# Recognition of POP8 by a nanobody

A loop phenylalanine, lying beside a stretch of β-sheet, was the landmark of the site studied here on POP8, a protein subunit of ribonucleases P and MRP from Saccharomycetaceae yeasts. The binder was a nanobody (VHH). All structures and binding outcomes described here came from computation, not experiment.

Target sequence: MGKKTFREWQYFKLSITSFDQDVDDAHAIDQMTWRQWLNNALKRSYGIFGEGVEYSFLHVDDKLAYIRVNHADKDTFSSSISTYISTDELVGSPLTVSILQESSSLRLLEVTDDDRLWLKKVMEEEEQDCKCI

Starting nanobody: EVQLVESGGGLVQAGGSLRLSCAASGFTGEIVLMTWYRQAPGKEREWVAAINKGGFTAYADSVKGRFTISRDNSKNTVYLQMNSLKPEDTAVYYCNVAEIVNTEYVEHYWGQGTQVTVSS

Modelled complex:
């Protein structure tokens, strides 16, 4: 009996942007800052429902983040980040996040040369983890 | 090749109003953030108001309720409406544009600035 368990995912390539060159001169925006920004955007837009959206970081590098979300939550996630801007509370300047790419297939995401190695590792790990989920 | 041209500065009495404009041209990527910044003599440059690609705005506390940032997408122009001006608002005002290049990294571009002087 061929039983398949599917986790339907949506993948996002995001960039984070500041007007302050000092933020750009610092190294990458760390994952905690990304998480706080995203959580604030979801809560601002959808309150309790936004707080219930689960997302995972696949990779964070420099000003980019690659994120996996349940496919059912993709519109809530994308609209929340598209309609939000922080002020200076996170890094001392305004931050906004742009969706560079959105796809139901991880292989279709455009990655930088530096990101290709981690992408292969994540794809291998998801293939192995498919049996456990 | 990106050019930012500010205009609209000048001398105004306290309580008055000015409208600044910043026209952006020559960019090849996506503009994701436009910001007004100011610098008074002897002080560090500080952000004042910002508007993102989706039209959502942020303001520094010192200007909330007095300044309004807006944009005209058809002209790639951002505006700063400054009302109830105070002598403390005297500064050179700069436009900053953040552009995503090749879907990979952000570059910032600055205008040359426009002087705003508020006299008592």
């Amino acid at each position: 009996m061929g039983k398949k368990t599917f986790r339907e995912w949506q993948y996002f390539k995001l960039s984070i942007t500041s007007f302050d060159q000092d933020v750009d001169d610092a190294h990458a925006i760390d994952q905690m800052t990304w998480r706080q920004w995203l959580n604030n955007a979801l809560k601002r837009s959808y309150g309790i429902f936004g707080e219930g959206v689960e997302y995972s970081f696949l990779h964070v590098d420099d000003k980019l983040a690659y994120i996996r979300v349940n496919h059912a939550d993709k519109d809530t996630f994308s609209s929340s980040i598209s309609t939000y801007i922080s002020t200076d509370e996170l890094v001392g300047s305004p931050l906004t996040v742009s969706i560079l790419q959105e796809s139901s297939s991880l292989r279709l995401l455009e990655v930088t040369d530096d990101d290709r190695l981690w992408l292969k590792k994540v794809m291998e790990e998801e293939e192995q983890d498919c049996k456990c989920i | 090749e990106v050019q930012l041209v500010e205009s609209g500065g000048g001398l105004v009495q306290a309580g008055g109003s000015l409208r600044l404009s910043c026209a952006a041209s020559g960019f090849t990527g996506e503009i994701v953030l436009m910001t007004w910044y100011r610098q008074a003599p002897g002080k560090e440059r500080e952000w004042v108001a910002a508007i993102n690609k989706g039209g959502f705005t942020a303001y520094a506390d010192s200007v909330k309720g007095r300044f309004t940032i807006s944009r005209d997408n058809s002209k790639n122009t951002v505006y700063l409406q400054m009302n109830s001006l105070k002598p403390e608002d005297t500064a050179v005002y700069y436009c900053n544009v953040a552009e995503i290049v090749n879907t990979e990294y952000v570059e910032h571009y600055w205008g040359q600035g426009t002087q705003v002087t508020v006299s008592s």

Numbering runs sequentially along each chain and follows no antibody scheme. In the starting model, the nanobody's Leu33 and Trp47 rested against that phenylalanine, Phe19. Its CDR2 loop covered target residues Thr83 to Ile85, while CDR3 reached Lys13, Asp24 and Leu100. Each mutant was made from, and compared with, the best design so far, called the baseline.

## p.Val32Gln

Val32 in CDR1, which only grazed the target's strand residues Thr17 and Ser98, was changed to glutamine. The mutant was inferior by the score and was set aside. Gln32 formed a hydrogen bond to Ser98, while the binder's Asn52 lost its bond to the backbone of target Tyr84. Fitting in the longer side chain may have disturbed the neighbouring loop.

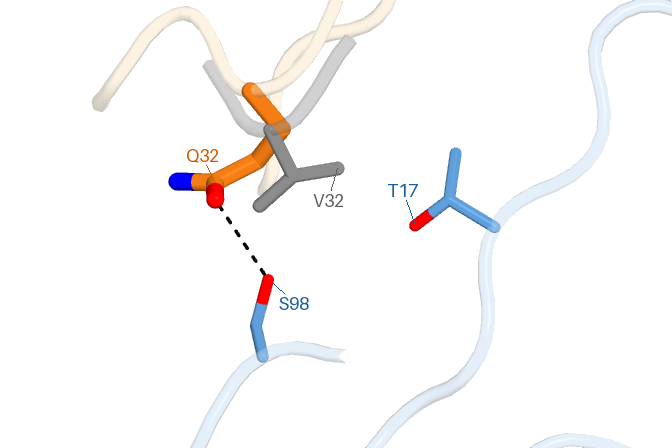
The p.Val32Gln edit beside Thr17 and Ser98, with the old side chain gray, the new one orange and target residues blue. In every panel, a dashed line is a polar contact in that particular model; the text goes by what most predictions agree on, which may be fewer bonds.

## p.Leu33Asp

Aspartate replaced Leu33, a CDR1 residue lying against the target's Phe19 and Thr96. By the model, this mutant was far less likely to bind, and leucine stayed. No reliable pose emerged, so its contacts were unknown. Burying a carboxylate beside an aromatic ring, in place of a hydrocarbon, was probably costly.

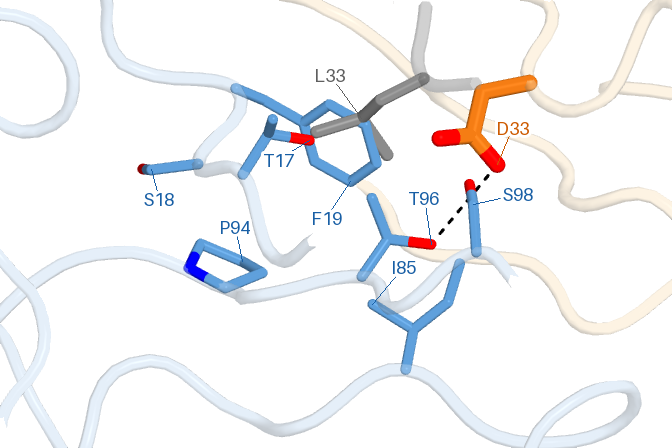
The p.Leu33Asp edit among target residues including Phe19 and Thr96.

## p.Thr103Ser

Thr103 in CDR3 touched target Leu100 and hydrogen-bonded through its backbone to target Lys13. Changing it to serine left predicted binding about the same, and the baseline was retained. Ser103 kept the backbone bond but gave up the Leu100 contact, suggesting that threonine's methyl group contributed little.

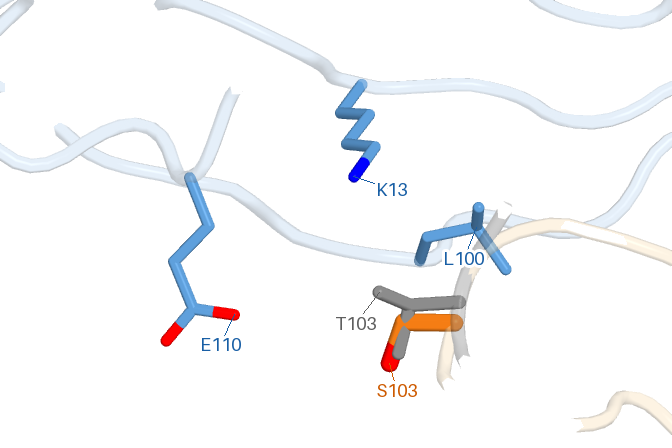
The p.Thr103Ser edit with target Lys13, Leu100 and Glu110.

## p.Ala58His

Histidine was substituted for Ala58 of CDR2, which sat against target Ile85. The predicted effect was negative, so the edit was dropped. His58 reached target Phe19 and Pro94 as well as Ile85. Elsewhere, binder Thr103 gained a hydrogen bond to Lys13, and Asn52 lost its bond to Tyr84. The wider contact perhaps failed to repay the burial of a bulky, polar ring in a nonpolar patch.

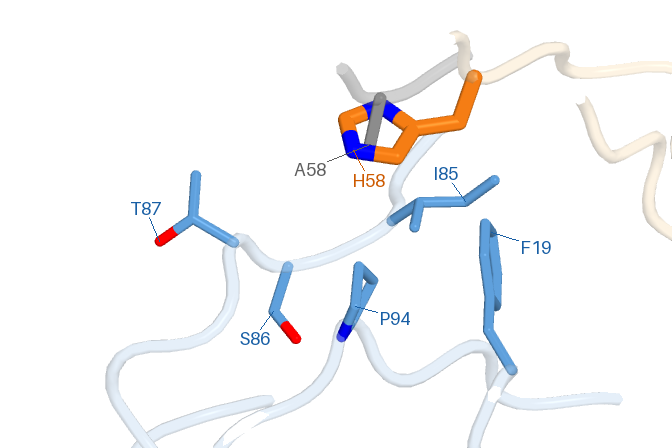
The p.Ala58His edit near target Phe19, Ile85 and Pro94.

## p.His108Lys

His108 in CDR3, which touched target Gln21 and hydrogen-bonded to Asp24, became lysine. This mutant was predicted to bind more tightly and became the baseline. Lys108 formed a salt bridge with Asp24 and a hydrogen bond to the backbone of target Ser18. A flexible side chain ending in a positive charge probably suited these oxygen atoms better than the shorter, mostly neutral histidine.

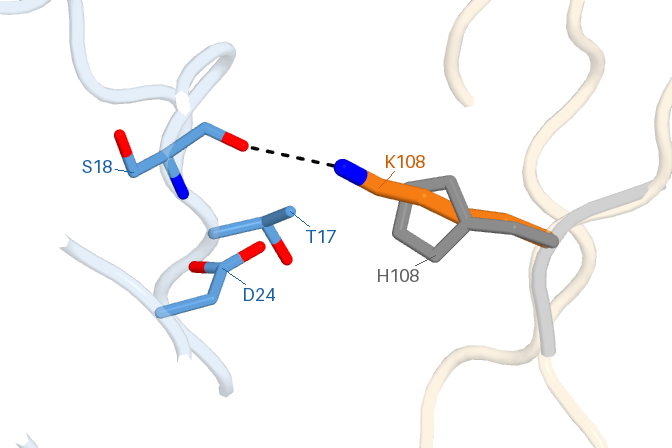
The p.His108Lys edit with target Thr17, Ser18 and Asp24, the old binder laid onto the new pose.

## p.Val32Leu

In the baseline carrying Lys108, binder Val32 rested on target Ser98. Replacing it with leucine gave weaker predicted binding, and valine was kept. Leu32 merely brushed target Ser15, Thr17, Ser98 and Leu100, and the pose shifted. Binder Asn52 traded its bond to Tyr84 for one to Thr96, while Lys53 and Thr103 gained bonds to the target. Even nonpolar bulk seemed difficult to accommodate against the sheet.

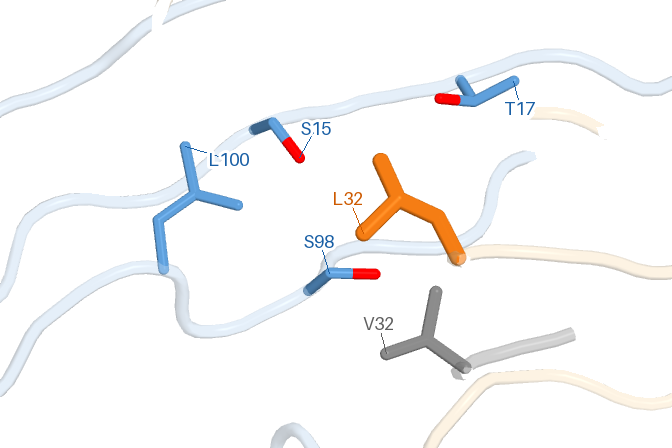
The p.Val32Leu edit facing target Ser15, Thr17, Ser98 and Leu100.

## p.Phe56Trp

Phe56 in CDR2, lying across the target's Thr83, Tyr84 and Ile85, was enlarged to tryptophan. By the score, the result was inferior, and it was not carried forward. Trp56 kept those partners and also reached target Arg44, so the contacts did not explain the decline.

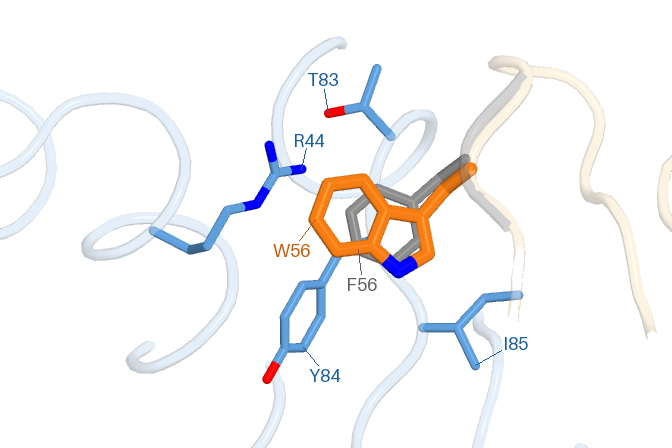
The p.Phe56Trp edit with target Arg44, Thr83, Tyr84 and Ile85.

## p.Leu33Trp

Tryptophan took the place of binder Leu33, which touched target Phe19 and Thr96. The predicted effect was strongly negative, leaving the baseline unchanged. Trp33 still met Phe19 but no longer Thr96, and binder Asn52 lost its bond to Tyr84. Together with the aspartate mutant, this suggested that the position required leucine's size and shape as well as its hydrophobicity.

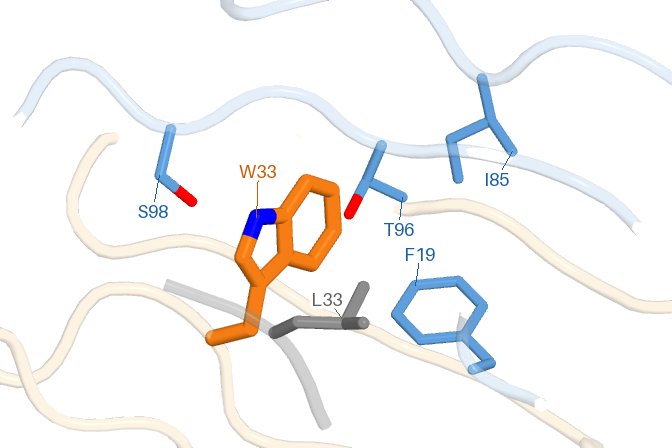
The p.Leu33Trp edit beside target Phe19, Ile85, Thr96 and Ser98.

## p.Thr103Pro

Binder Thr103, now hydrogen-bonded to target Glu110 as well as through its backbone to Lys13, was changed to proline. The model rated this mutant less likely to bind, and it was discarded. Pro103 only skimmed the target. Binder Trp47 lost contact with Phe19, and Phe56 with Tyr84 and Ile85. Binder Glu104 met target Leu64, and Lys108 met Phe19 but approached the like charge of target Lys63. Proline lacks the backbone NH that threonine and serine share, and its rigid ring may have reshaped CDR3.

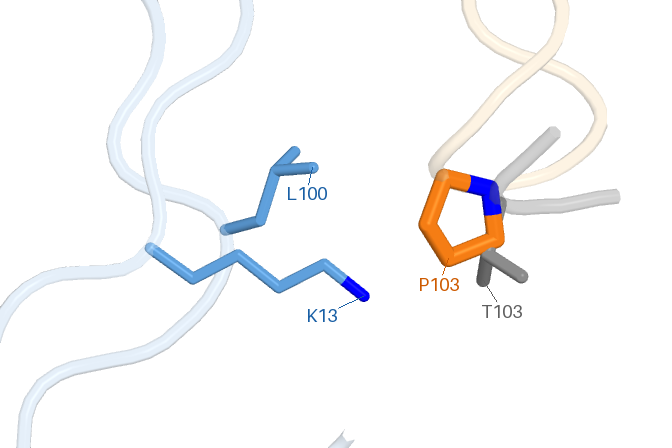
The p.Thr103Pro edit with target Lys13 and Leu100, the old binder superimposed on the new pose.

## p.Ala50Tyr

Ala50 in CDR2, whose methyl group touched target Phe19, was replaced by tyrosine. The mutant was predicted to bind far more weakly, and alanine remained. In a shifted pose, Tyr50 hydrogen-bonded to target Ser15 and lay against Thr17, Ser98 and Leu100, while CDR2 lost contacts with Tyr84 and Ile85. The ring apparently found no room beside Phe19 and displaced the nanobody.

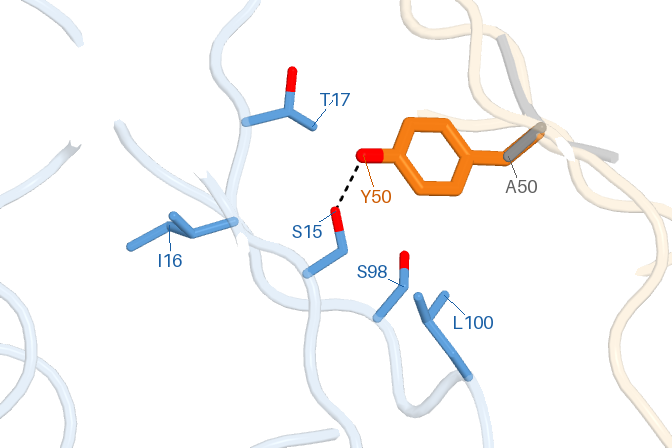
The p.Ala50Tyr edit with target Ser15, Thr17, Ser98 and Leu100, the old binder laid onto the new pose.

## p.Val32His

Histidine was introduced at binder Val32, which contacted target Ser98. This mutant was markedly inferior by the score and was not kept. His32 hydrogen-bonded to target Thr96 and Ser98, but binder Glu104 came close to the similarly charged target Glu110. Repulsion may have contributed, although the feature common to glutamine, leucine and histidine was that all were larger than valine.

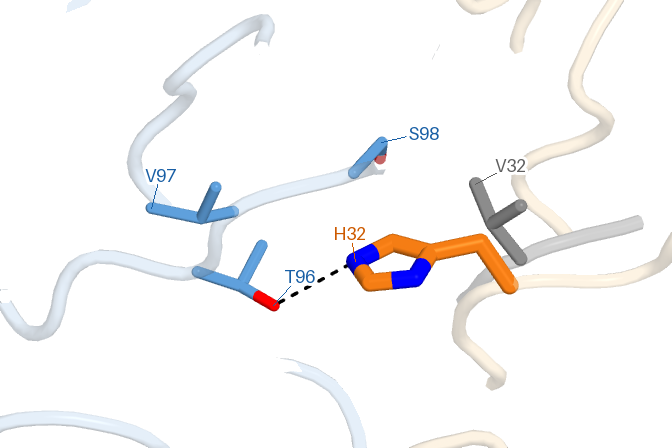
The p.Val32His edit next to target Thr96, Val97 and Ser98.

## p.Asn52Asp

Asn52 in CDR2, hydrogen-bonded to the backbone of target Ser82 and Tyr84, became aspartate. Binding was much less likely by the model, and the baseline stood. The mutant could not be placed on the target with confidence. Since the two side chains are nearly the same shape, the probable cause was a negative charge facing backbone carbonyls and the nonpolar Ile85.

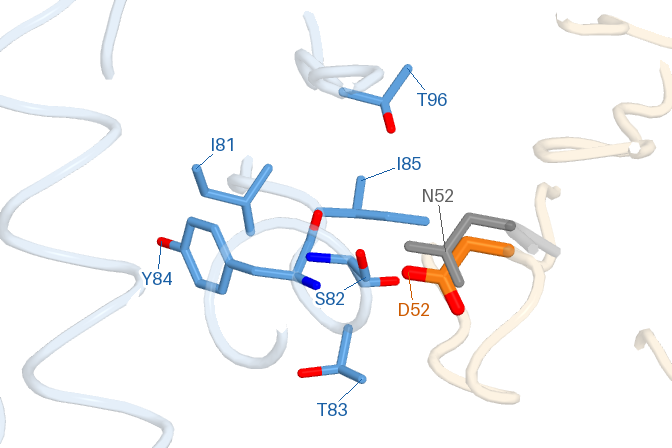
The p.Asn52Asp edit alongside target Ile81 to Ile85 and Thr96.

## p.Ile100Phe

Phenylalanine replaced Ile100 of CDR3, which leaned on the target's Leu100. The edit had a large negative predicted effect and was rejected. There was no dependable pose to inspect, but a broad, flat ring may have been unable to fit where the branched aliphatic chain had.

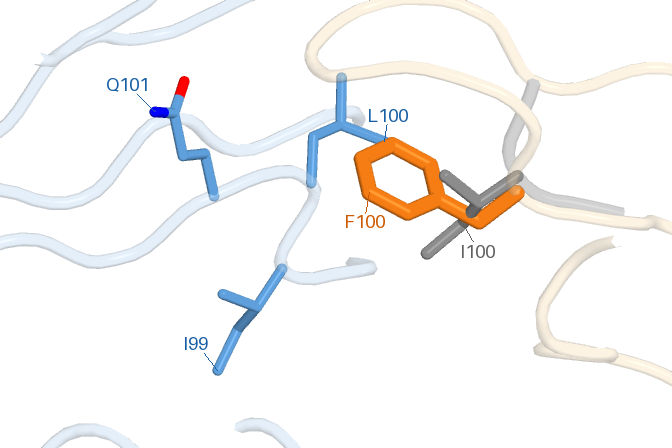
The p.Ile100Phe edit with target Ile99, Leu100 and Gln101, the mutant laid onto the earlier design's pose.

## p.Ala50Asp

Binder Ala50, in contact with target Phe19, was changed to aspartate. Predicted binding became far weaker, so alanine was again retained. The model gave no trustworthy arrangement of the complex. Read alongside the tyrosine mutant, the result suggested a tight, nonpolar space that accepted neither bulk nor charge.

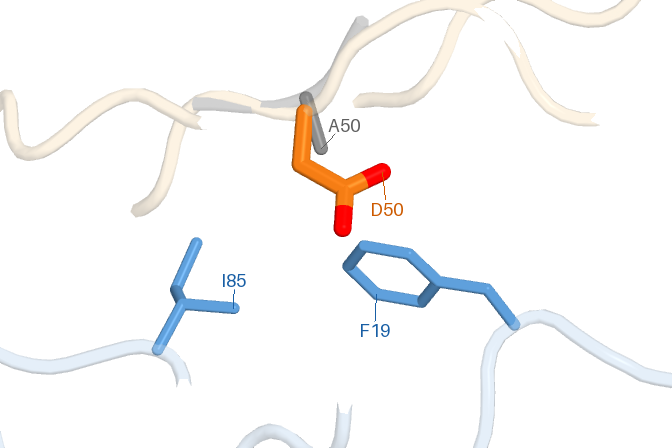
The p.Ala50Asp edit with target Phe19 and Ile85, the mutant superimposed on the earlier design's pose.

## p.Asn52Leu

Leucine was substituted for binder Asn52, which touched target Ile85 and bonded to the backbone of Ser82 and Tyr84. The mutant was superior by the score and became the baseline, with Lys108 still in place. Leu52 gave up the hydrogen bonds and nestled against Thr83, Tyr84 and Ile85. Those bonds may barely have repaid the cost of stripping water from asparagine. A largely buried position would explain both the preference for leucine and the intolerance of aspartate.

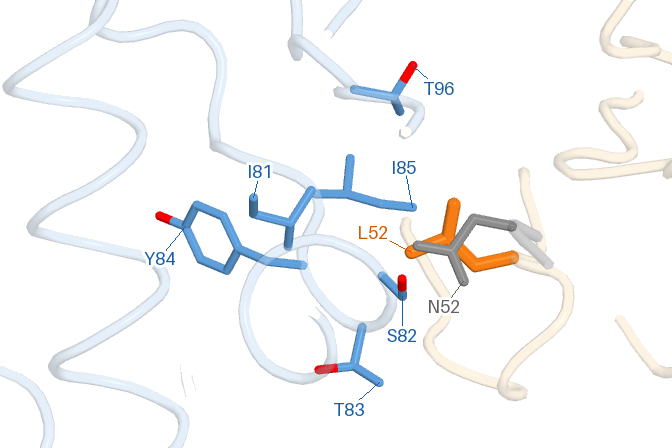
The p.Asn52Leu edit among target residues including Thr83, Tyr84 and Ile85.

## p.Glu104Asn

Glu104 in CDR3, in only glancing contact with target Lys13 and Leu100, was changed to asparagine. The predicted effect was roughly neutral, and the edit was not adopted. Asn104 hydrogen-bonded to Lys13, and binder Thr103 gained a contact with target Glu110. At this apparently peripheral position, water probably competed well for the new bond.

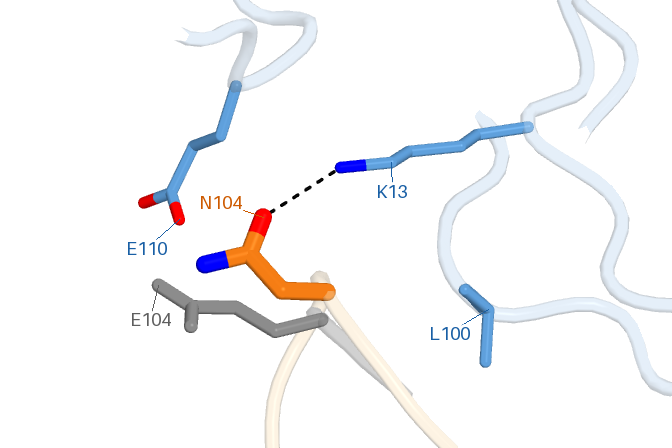
The p.Glu104Asn edit with target Lys13, Leu100 and Glu110.

## The design carrying p.Asn52Leu and p.His108Lys

The best design overall combined these two edits. It was far superior to the starting nanobody by the score, and its interface was predicted with confidence.

Final nanobody: EVQLVESGGGLVQAGGSLRLSCAASGFTGEIVLMTWYRQAPGKEREWVAAILKGGFTAYADSVKGRFTISRDNSKNTVYLQMNSLKPEDTAVYYCNVAEIVNTEYVEKYWGQGTQVTVSS

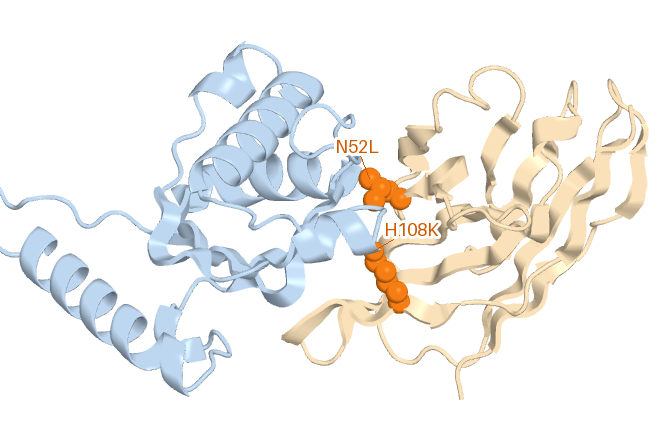
The whole final complex, with POP8 pale blue, the nanobody pale orange and the side chains from p.Asn52Leu and p.His108Lys as orange spheres.

## What the predictions favored against POP8

The predictions favored a closely fitted, nonpolar core. Target Phe19 was surrounded by the binder's Leu33 and Ala50 and by the framework residues Tyr37 and Trp47, which were never varied. The target's Thr83 to Ile85 segment was best served by leucine at binder position 52, phenylalanine at 56 and alanine at 58. Against the sheet, the branched aliphatic chains of binder Val32 and Ile100 were preferred.

Among polar contacts, the model favored lysine at binder position 108. Its bond to the backbone of target Ser18 persisted in the final complex, although the Asp24 salt bridge did not. Binder position 103 accepted threonine or serine, both of which kept the backbone bond to target Lys13, and position 104 accepted glutamate or asparagine.

The changes to avoid, by these predictions, were negative charge at binder positions 33, 50 and 52, proline at 103, and larger side chains at 32, 33, 50, 56, 58 and 100. Added hydrogen bonds or contacts were a poor guide to predicted binding, which seemed to depend more on matching each side chain's size and polarity to its surroundings.